Scientist: A tryptophan in a loop sits at the heart of this site on the target, a Candida protein containing a large ribosomal subunit protein eL14 domain.

The target sequence is: MSSTVKAANWRFVEVGRIVLVENKDLATIVEIIDQKRALIDGPKVPRQAISLAKVTLTPIVLPNLPRGARSATVQKKWAASEVDNKWSSSAWAKKLATKERRSQLSDFERFQVMVLKKQRRYATKKALAKA

The starting 88-residue minibinder is: GPEYARFKIKIPPSSSDYANLDPTAEYEITPDEDGKYKLKVSASVYDKKTGETYSASKTVKLSKPPRVKIFGMLDEDGNIIVDIFLLN

Modelled complex:
């Protein structure tokens, strides 16, 4: 019998929790819609409902955010809590920034690979059509 | 295989405050018979105010080893609902 034990990155889903949307942009939870979805809003993320499966919880929480707060209130609380400063100084944000810089260099290489994959798919598609 | 599971950690009303609770969790995926797996999630919250720890666990049978996301929130009764998202 083999097994793997992993520490889960577990934080509370609560109004005011800052989340990372699809490992790109930050938003805050404005309202919990149900067990699987929340209403989010942020400076770079338009107000929207989103599945909690698509977000990653951060340790940052906006204090005293009213449930269902309007975007103006979110912006005020966001600035007062210095979310951008807290995020930019975190090891997690620095790791994502490093990964992004490396991916920019590899975008040229990915383009080359994508051209080769397109040529291969085309050849495969032609072979299947003749069969 | 289930894509979602949940369980509850019972806590007293005096501990029902996000500001005082430190959540931790571990999960373990073990092979079972016939190419299936067991996922055990063990979740705890530590009340910084009282020094008490409250815990619960759940085991789920899976056909594939997933990525796991775990979330928690207080319910209307002041207990903690633990939600497990099973991702591929």
């Amino acid at each position: 019998m083999s097994s793997t034990v992993k520490a889960a990155n577990w934080r509370f889903v609560e109004v005011g929790r800052i989340v990372l949307v699809e490992n790109k942009d930050l938003a805050t939870i404005v309202e919990i819609i149900d067990q699987k979805r929340a209403l989010i809003d942020g400076p770079k993320v338009p107000r929207q409902a989103i599945s909690l499966a698509k977000v990653t919880l951060t340790p940052i929480v906006l204090p005293n955010l009213p449930r269902g707060a309007r975007s103006a209130t979110v912006q005020k609380k966001w600035a007062a809590s210095e979310v951008d400063n807290k995020w930019s100084s975190s090891a997690w944000a620095k790791k994502l920034a490093t990964k992004e810089r490396r991916s920019q260099l590899s975008d040229f290489e990915r383009f080359q690979v994508m051209v080769l994959k397109k040529q291969r798919r085309y050849a495969t598609k032609k072979a299947l059509a003749k069969a | 295989g289930p894509e979602y599971a949940r369980f509850k950690i019972k806590i007293p009303p005096s501990s029902s405050d996000y500001a005082n609770l430190d959540p931790t969790a571990e999960y373990e995926i073990t092979p079972d018979e016939d190419g299936k797996y067991k996922l055990k999630v063990s979740a705890s919250v530590y009340d910084k105010k009282t020094g008490e720890t409250y815990s619960a666990s759940k085991t789920v049978k899976l056909s594939k080893p997933p990525r796991v996301k775990i979330f928690g929130m207080l319910d209307e009764d002041g207990n903690i609902i633990v939600d497990i998202f099973l991702l591929n």

Colleague: That tryptophan is target W10, surrounded by binder I9, P23, A25, A43, V45, I70, I80 and V82. All structures and binding outcomes here are computed, not measured. Each trial edits the working design, meaning the best binder so far.

Scientist: Trial 1 makes T30D, I70N, F71I and G72Y. Binder T30 touches target S3, while I70, F71 and G72 in strand 5 engage the target around W10 and V13. Does affinity improve?

Colleague: No, predicted affinity is far poorer, and no reliable pose emerges. Disturbing strand 5 is a plausible cause, but the edits can't be separated.

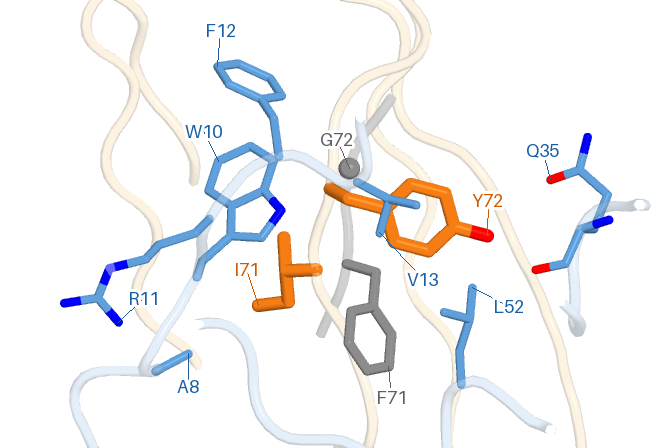
F71I and G72Y are overlaid on the earlier pose near target W10 and V13, with old side chains gray, new ones orange and target residues blue. Dashes in these pictures mark polar contacts in a single prediction; the text follows the consensus of the predictions, so the two can differ.

Scientist: Trial 2 makes R6S, Y18L, P23V and L74F. Binder R6 touches target Q35, Y18 meets target F12, V13 and E14, P23 covers target W10 and F12, and L74 has no steady partner. Keep or toss?

Colleague: Keep; predicted binding improves, so all four carry forward. S6 hydrogen-bonds to target Q35, L18 loses contact, V23 retains both partners, and F74 reaches target F12. That aromatic pairing may help, though it isn't tested alone.

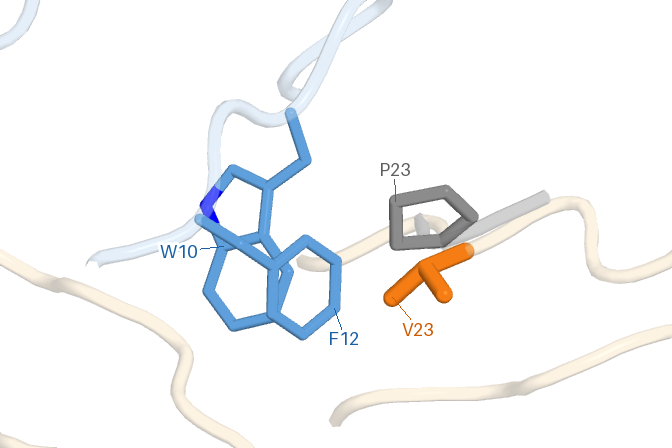
P23V appears beside target W10 and F12, with the old binder overlaid on the new pose.

Scientist: Trial 3 makes P66N and K69V. Binder P66, in a loop, has no steady contact, while K69 hydrogen-bonds to the target backbone at A53 and V55. How does binding shift?

Colleague: Sharply downward in the prediction, with no dependable pose. Valine's side chain cannot donate those hydrogen bonds, which probably matters.

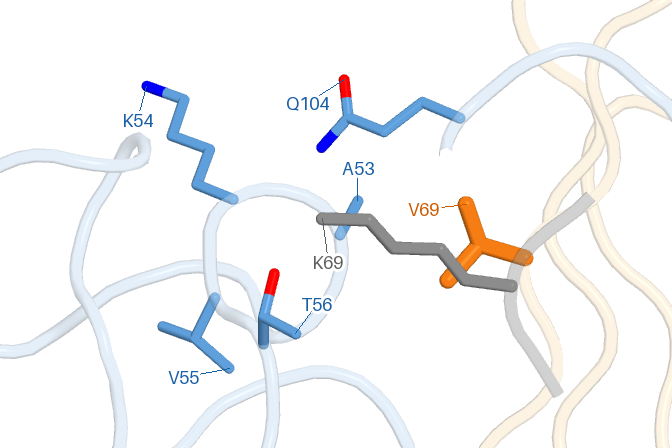
K69V is overlaid on the earlier pose near target A53 and V55.

Scientist: Trial 4 pairs K69F, at that same lysine, with L87I, whose leucine grazes target A53. Is affinity better?

Colleague: No, computed affinity is much poorer, and the pose is uncertain. Phenylalanine offers bulk, which apparently cannot replace an amine that reaches backbone carbonyls.

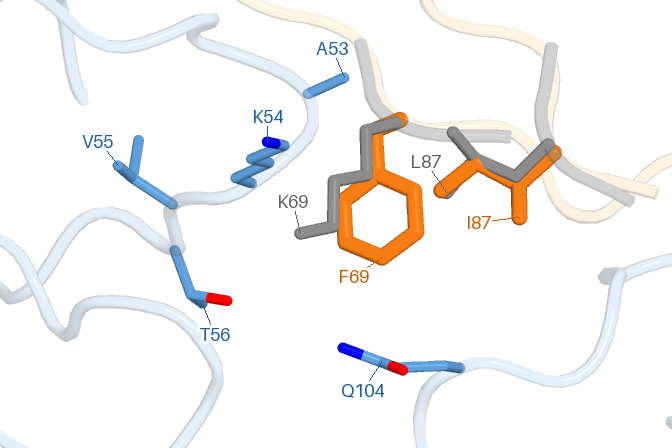
K69F and L87I are overlaid on the earlier pose near target A53 and V55.

Scientist: Trial 5 makes I29V and F85A. Binder I29 pairs with the backbone of target S3, and F85 in strand 6 rests against target K36, L52 and A53. Keep or toss?

Colleague: Toss; modelled binding worsens. V29 only brushes target S3, and A85 retains just target A53. A methyl group probably cannot cover the patch the ring spans.

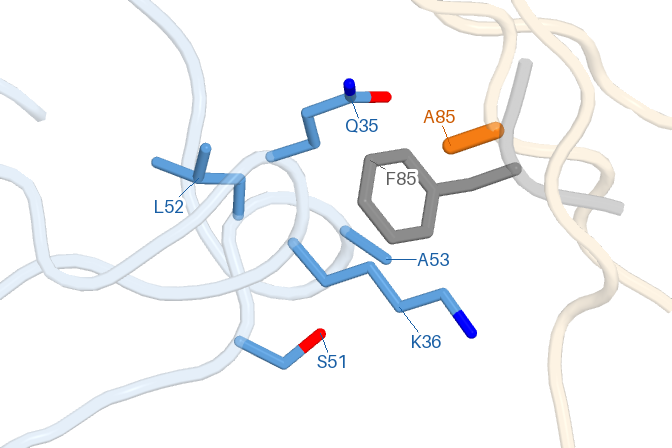
F85A is shown with target K36, L52 and A53.

Scientist: Trial 6 makes Y4W and V23P. Binder Y4 in strand 1 hydrogen-bonds to target Q35 and touches K36; binder V23 meets target W10 and F12. Does binding shift?

Colleague: It shifts upward in the prediction, and both edits join the working design. W4 lies against target Q35 and K36, P23 keeps both aromatic partners, and binder I9 and L18 gain contact with target W10 and F12, respectively. The broader indole, the more rigid proline or both may help.

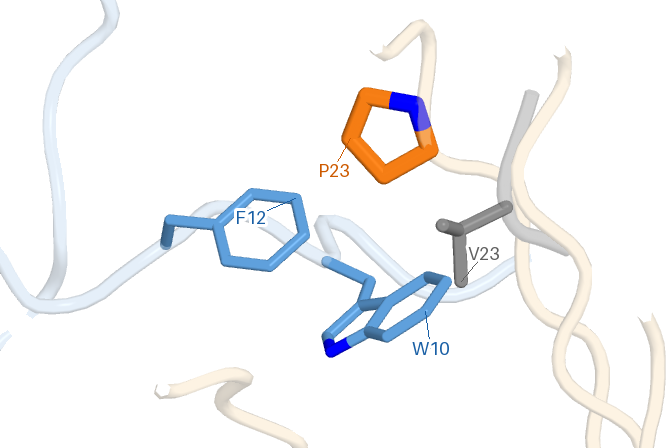
V23P is shown with target W10 and F12.

Scientist: Trial 7 makes E3Y and G72F. Binder E3 has no steady partner, while G72 pairs with the target backbone at R11 and V13. Does affinity rise?

Colleague: No, predicted affinity is far poorer. Y3 stays unengaged. F72 touches target W10 and F12, but the R11 bond disappears, and binder I9 and A43 lose target W10. The ring may crowd the tryptophan out of its seat.

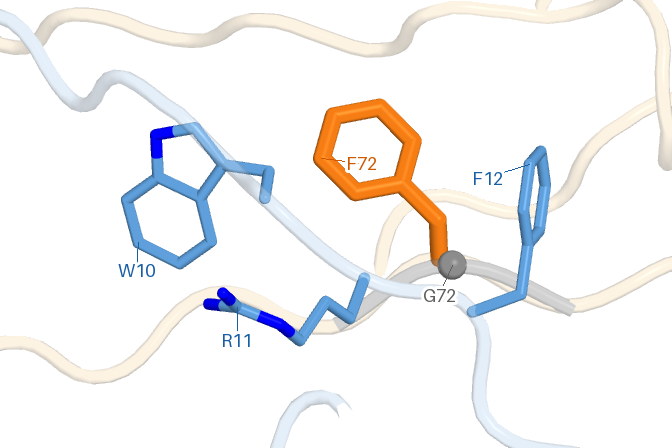
G72F is shown with target W10, R11 and F12.

Scientist: Trial 8 makes F71V and I81L. Binder F71 hydrogen-bonds through its backbone to target W10 and nestles among target V13, L52, V55 and L57. Binder I81 touches target Q35. Keep or toss?

Colleague: Toss; computed binding worsens greatly. L81 still touches target Q35, but V71 keeps only target V13 and L57. Valine likely underfills this hydrophobic hollow.

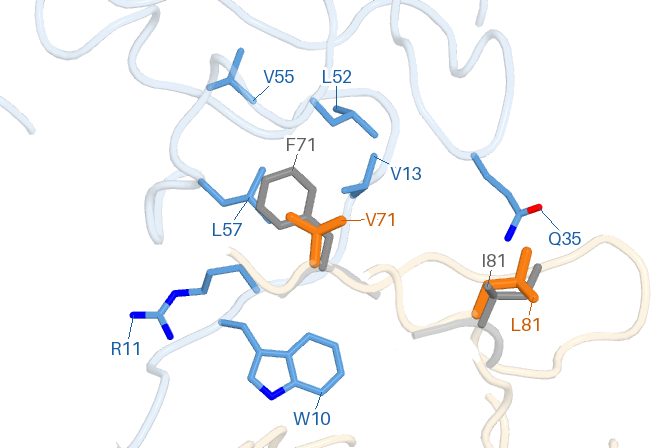
F71V and I81L are shown with target V13, Q35, L52 and L57.

Scientist: Trial 9 makes I9L, L18Y, T30E and G72L. Binder I9 touches target W10, L18 meets target F12 and E14, T30 grazes target S3, and G72 pairs with target R11 and V13. Which way does binding move?

Colleague: Steeply downward, as modelled. L9 and Y18 lose contact, and E30 meets target S2. L72 touches target F12 but drops the R11 bond, and strand 2 loses backbone bonds too. Crowding at 72 is one possible cause.

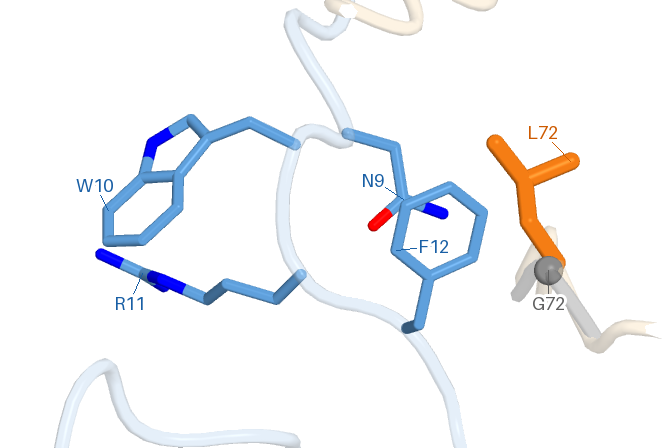
G72L is shown with target W10, R11 and F12.

Scientist: Trial 10 makes P23I and I80V, where both old residues touch target W10 and F12. Is affinity higher?

Colleague: No, it is predicted to be far lower. I23 keeps both partners, but binder V80, I9 and A43 all lose target W10. Enlarging one wall of its pocket while trimming another may spoil the fit.

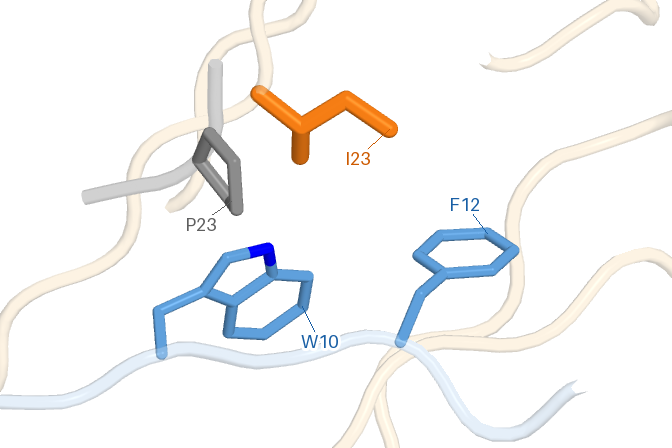
P23I is shown with target W10 and F12.

Scientist: Trial 11 makes P23V, A25M, E28H and F85L. In strand 2, P23 covers target W10 and F12, A25 meets target A8 and W10, and E28 lies along target S3 to V5. Binder F85 spans target K36, L52 and A53. Keep or toss?

Colleague: Toss; expected binding worsens. V23 loses target F12, and L85 retains only target A53. M25 now bonds to target A7 and H28 to target T4, suggesting that the strand pairing slips by a residue. Lost packing may contribute to the decline.

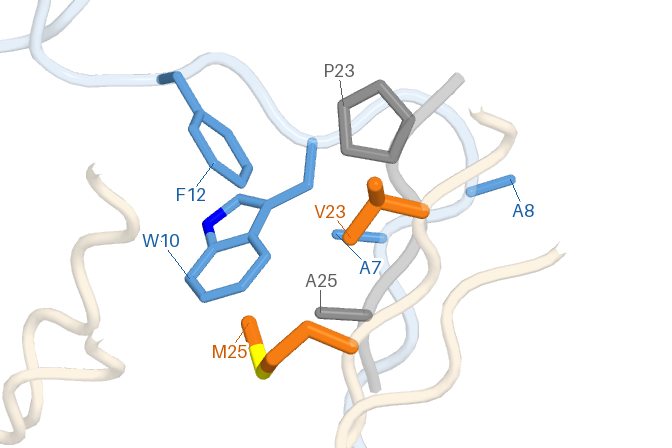
A25M and P23V are shown with target A7, A8, W10 and F12.

Scientist: Trial 12 makes P65E and I81Y. Binder P65 sits in a loop without steady contact, and I81 in strand 6 touches target Q35. How does binding respond?

Colleague: Predicted binding shifts upward, and both edits carry forward. E65 stays unengaged, Y81 lies against target Q35, and binder M73 gains target D34. A flat ring may suit the glutamine's amide, though the contacts don't settle the cause.

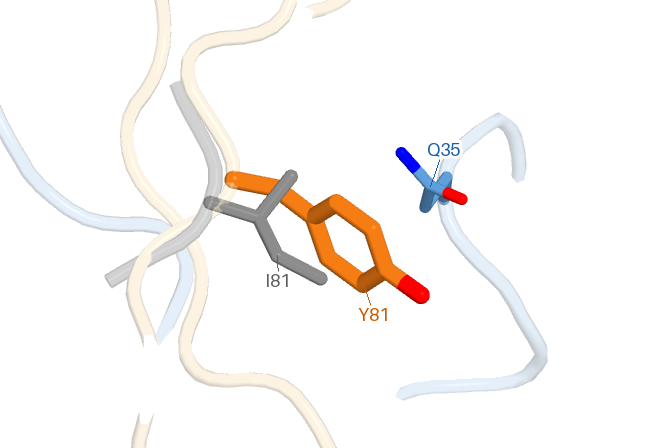
I81Y is shown with target Q35.

Scientist: Trial 13 makes W4Q and T24M. Binder W4 covers target Q35 and K36, while T24 skims target W10. Do these give better affinity?

Colleague: No, modelled affinity is much poorer. M24 still only skims target W10, while Q4 keeps target K36 but loses Q35. The indole's broad surface is probably missed.

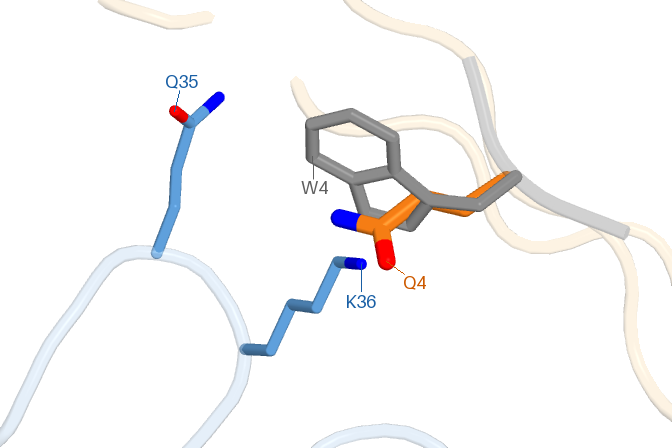
W4Q is shown with target Q35 and K36.

Scientist: Trial 14 makes F74N and F85Y. Binder F74 touches target F12, and F85 meets target K36, L52 and A53. Keep or toss?

Colleague: Toss; predicted binding is far worse. N74 loses contact, and Y85 trades target K36 for a hydrogen bond to the backbone of target Q35. Adding polarity at two nonpolar contacts may cost more than that bond returns.

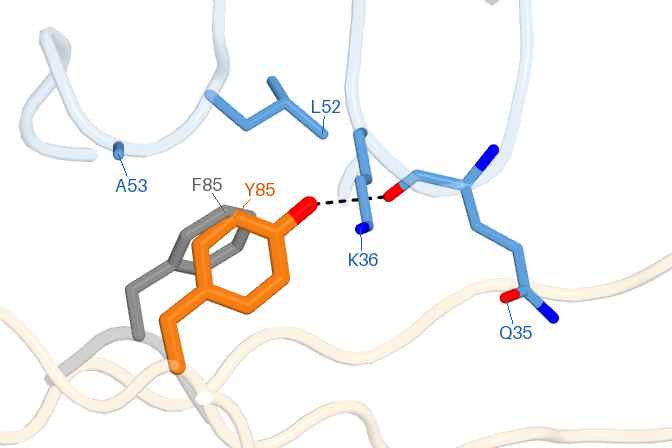
F85Y is shown with target Q35, K36, L52 and A53.

Scientist: Trial 15 makes L18Y and G72A. Binder L18, in a loop, touches target F12, and G72 pairs with target R11 and V13. Is there a shift?

Colleague: A large downward one in computed binding. Y18 moves to target E14. A72 touches target W10 and F12 but loses the R11 bond, and binder I9 loses target W10. Even a methyl may be too much here, though L18Y could share the blame.

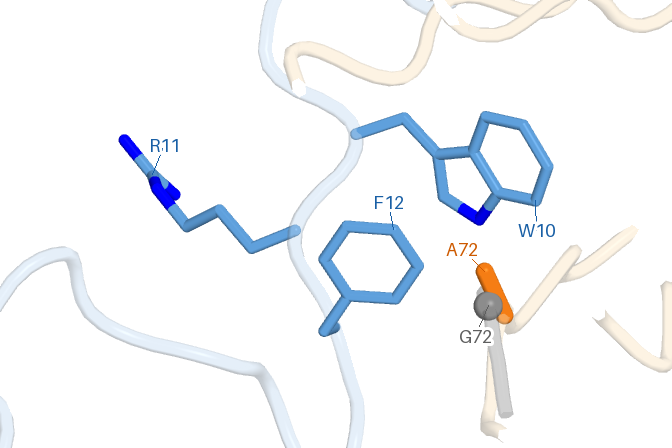
G72A is shown with target W10, R11 and F12.

Scientist: Trial 16 makes W4Y, M73R, Y81I and D83N. All four old residues touch target Q35, D83 with a hydrogen bond, and M73 also meets target V13, I32 and D34. Does affinity improve?

Colleague: No, predicted affinity falls steeply. Y4 hydrogen-bonds to target Q35, but N83 only brushes it, I81 leaves it, and binder S6 loses its bond there. R73 keeps only target I32. The likely cost is dismantling the cluster around that glutamine.

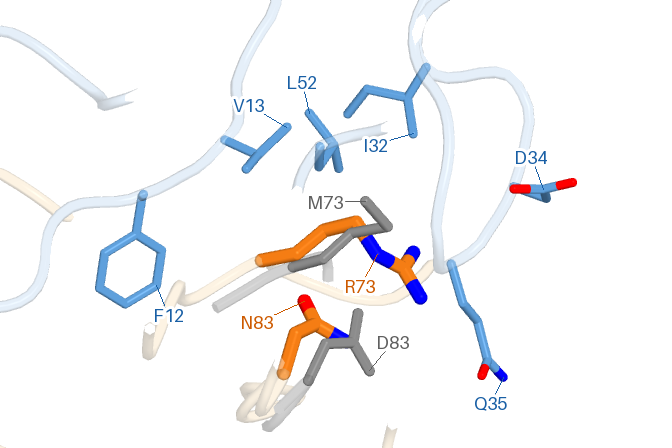
M73R and D83N are shown with target V13, I32, D34 and Q35.

Scientist: Trial 17 makes E26T, F71V, G72P and Y81I. Binder E26 touches target V5, F71 fills the hydrophobic hollow, G72 pairs with the target backbone, and Y81 meets target Q35. Keep or toss?

Colleague: Toss; modelled binding is far worse, with no trustworthy pose. Proline lacks the amide hydrogen used in strand pairing, which may compound the loss of two rings.

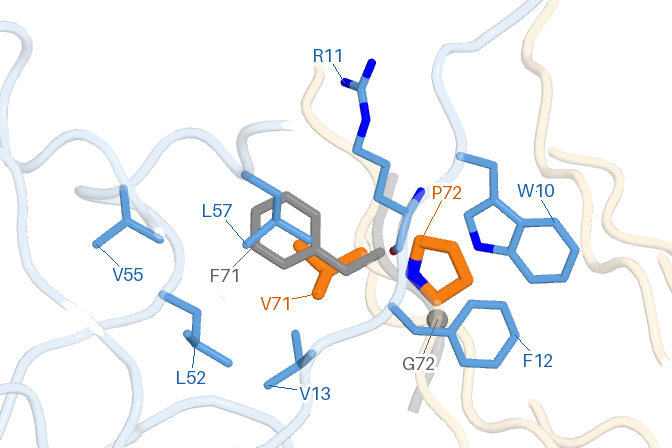
F71V and G72P are overlaid on the earlier pose near target R11, V13 and L52.

Scientist: Trial 18 makes I9E and Y27Q. Binder I9 touches target W10, and Y27 lies against target K6 and pairs with its backbone. How does binding shift?

Colleague: Far downward in the prediction, leaving the pose unresolved. A charge in the tryptophan's nonpolar pocket is probably costly, and losing the tyrosine ring may add to that.

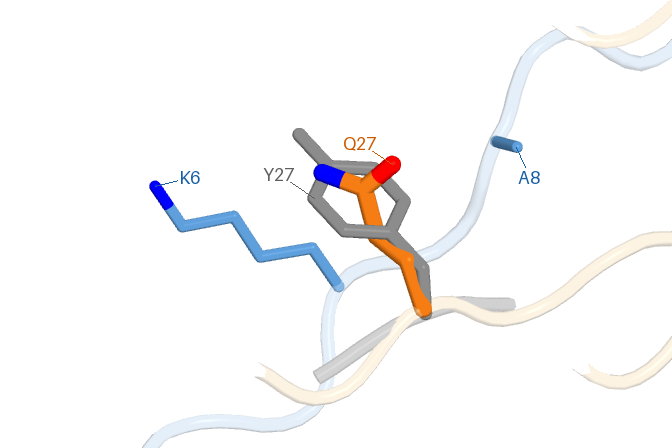
Y27Q is overlaid on the earlier pose near target K6 and A8.

Scientist: Which design is best overall?

Colleague: The one from trial 12, predicted to bind far better than the start. It carries Y4W, R6S, Y18L, P65E, L74F and I81Y.

Its sequence is: GPEWASFKIKIPPSSSDLANLDPTAEYEITPDEDGKYKLKVSASVYDKKTGETYSASKTVKLSKEPRVKIFGMFDEDGNIYVDIFLLN

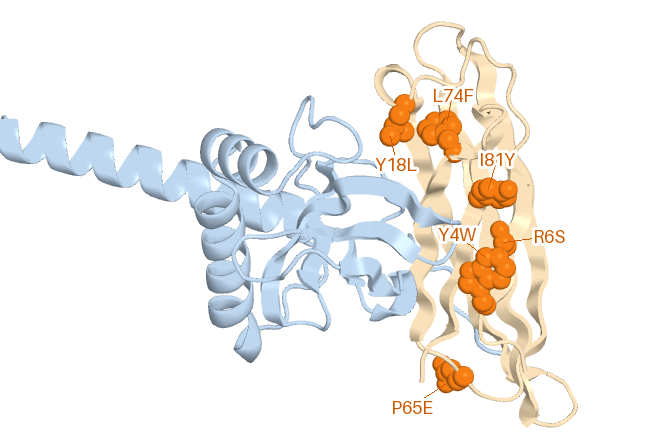
The final complex shows the target in pale blue and the binder in pale orange, with side chains that differ from the start as orange spheres.

Scientist: So what does this target want from a binder?

Colleague: Since edits come in groups, each preference is an inference. The predictions favor a snug nonpolar pocket for target W10 and F12, lined by binder I9, P23, I70, F74 and I80, with backbone pairing along strands 2 and 5. They favor phenylalanine at binder 71 and 85 for the patch around target L52, and lysine at 69 to reach the target backbone. Around target Q35, they favor rings at binder 4 and 81, methionine at 73, and hydrogen bonds from binder S6 and D83.

They disfavor shrinking those rings or putting polar groups into the pocket. At binder 72 they favor glycine: every variant replacing it is predicted to bind far worse, even when the new side chain adds contacts.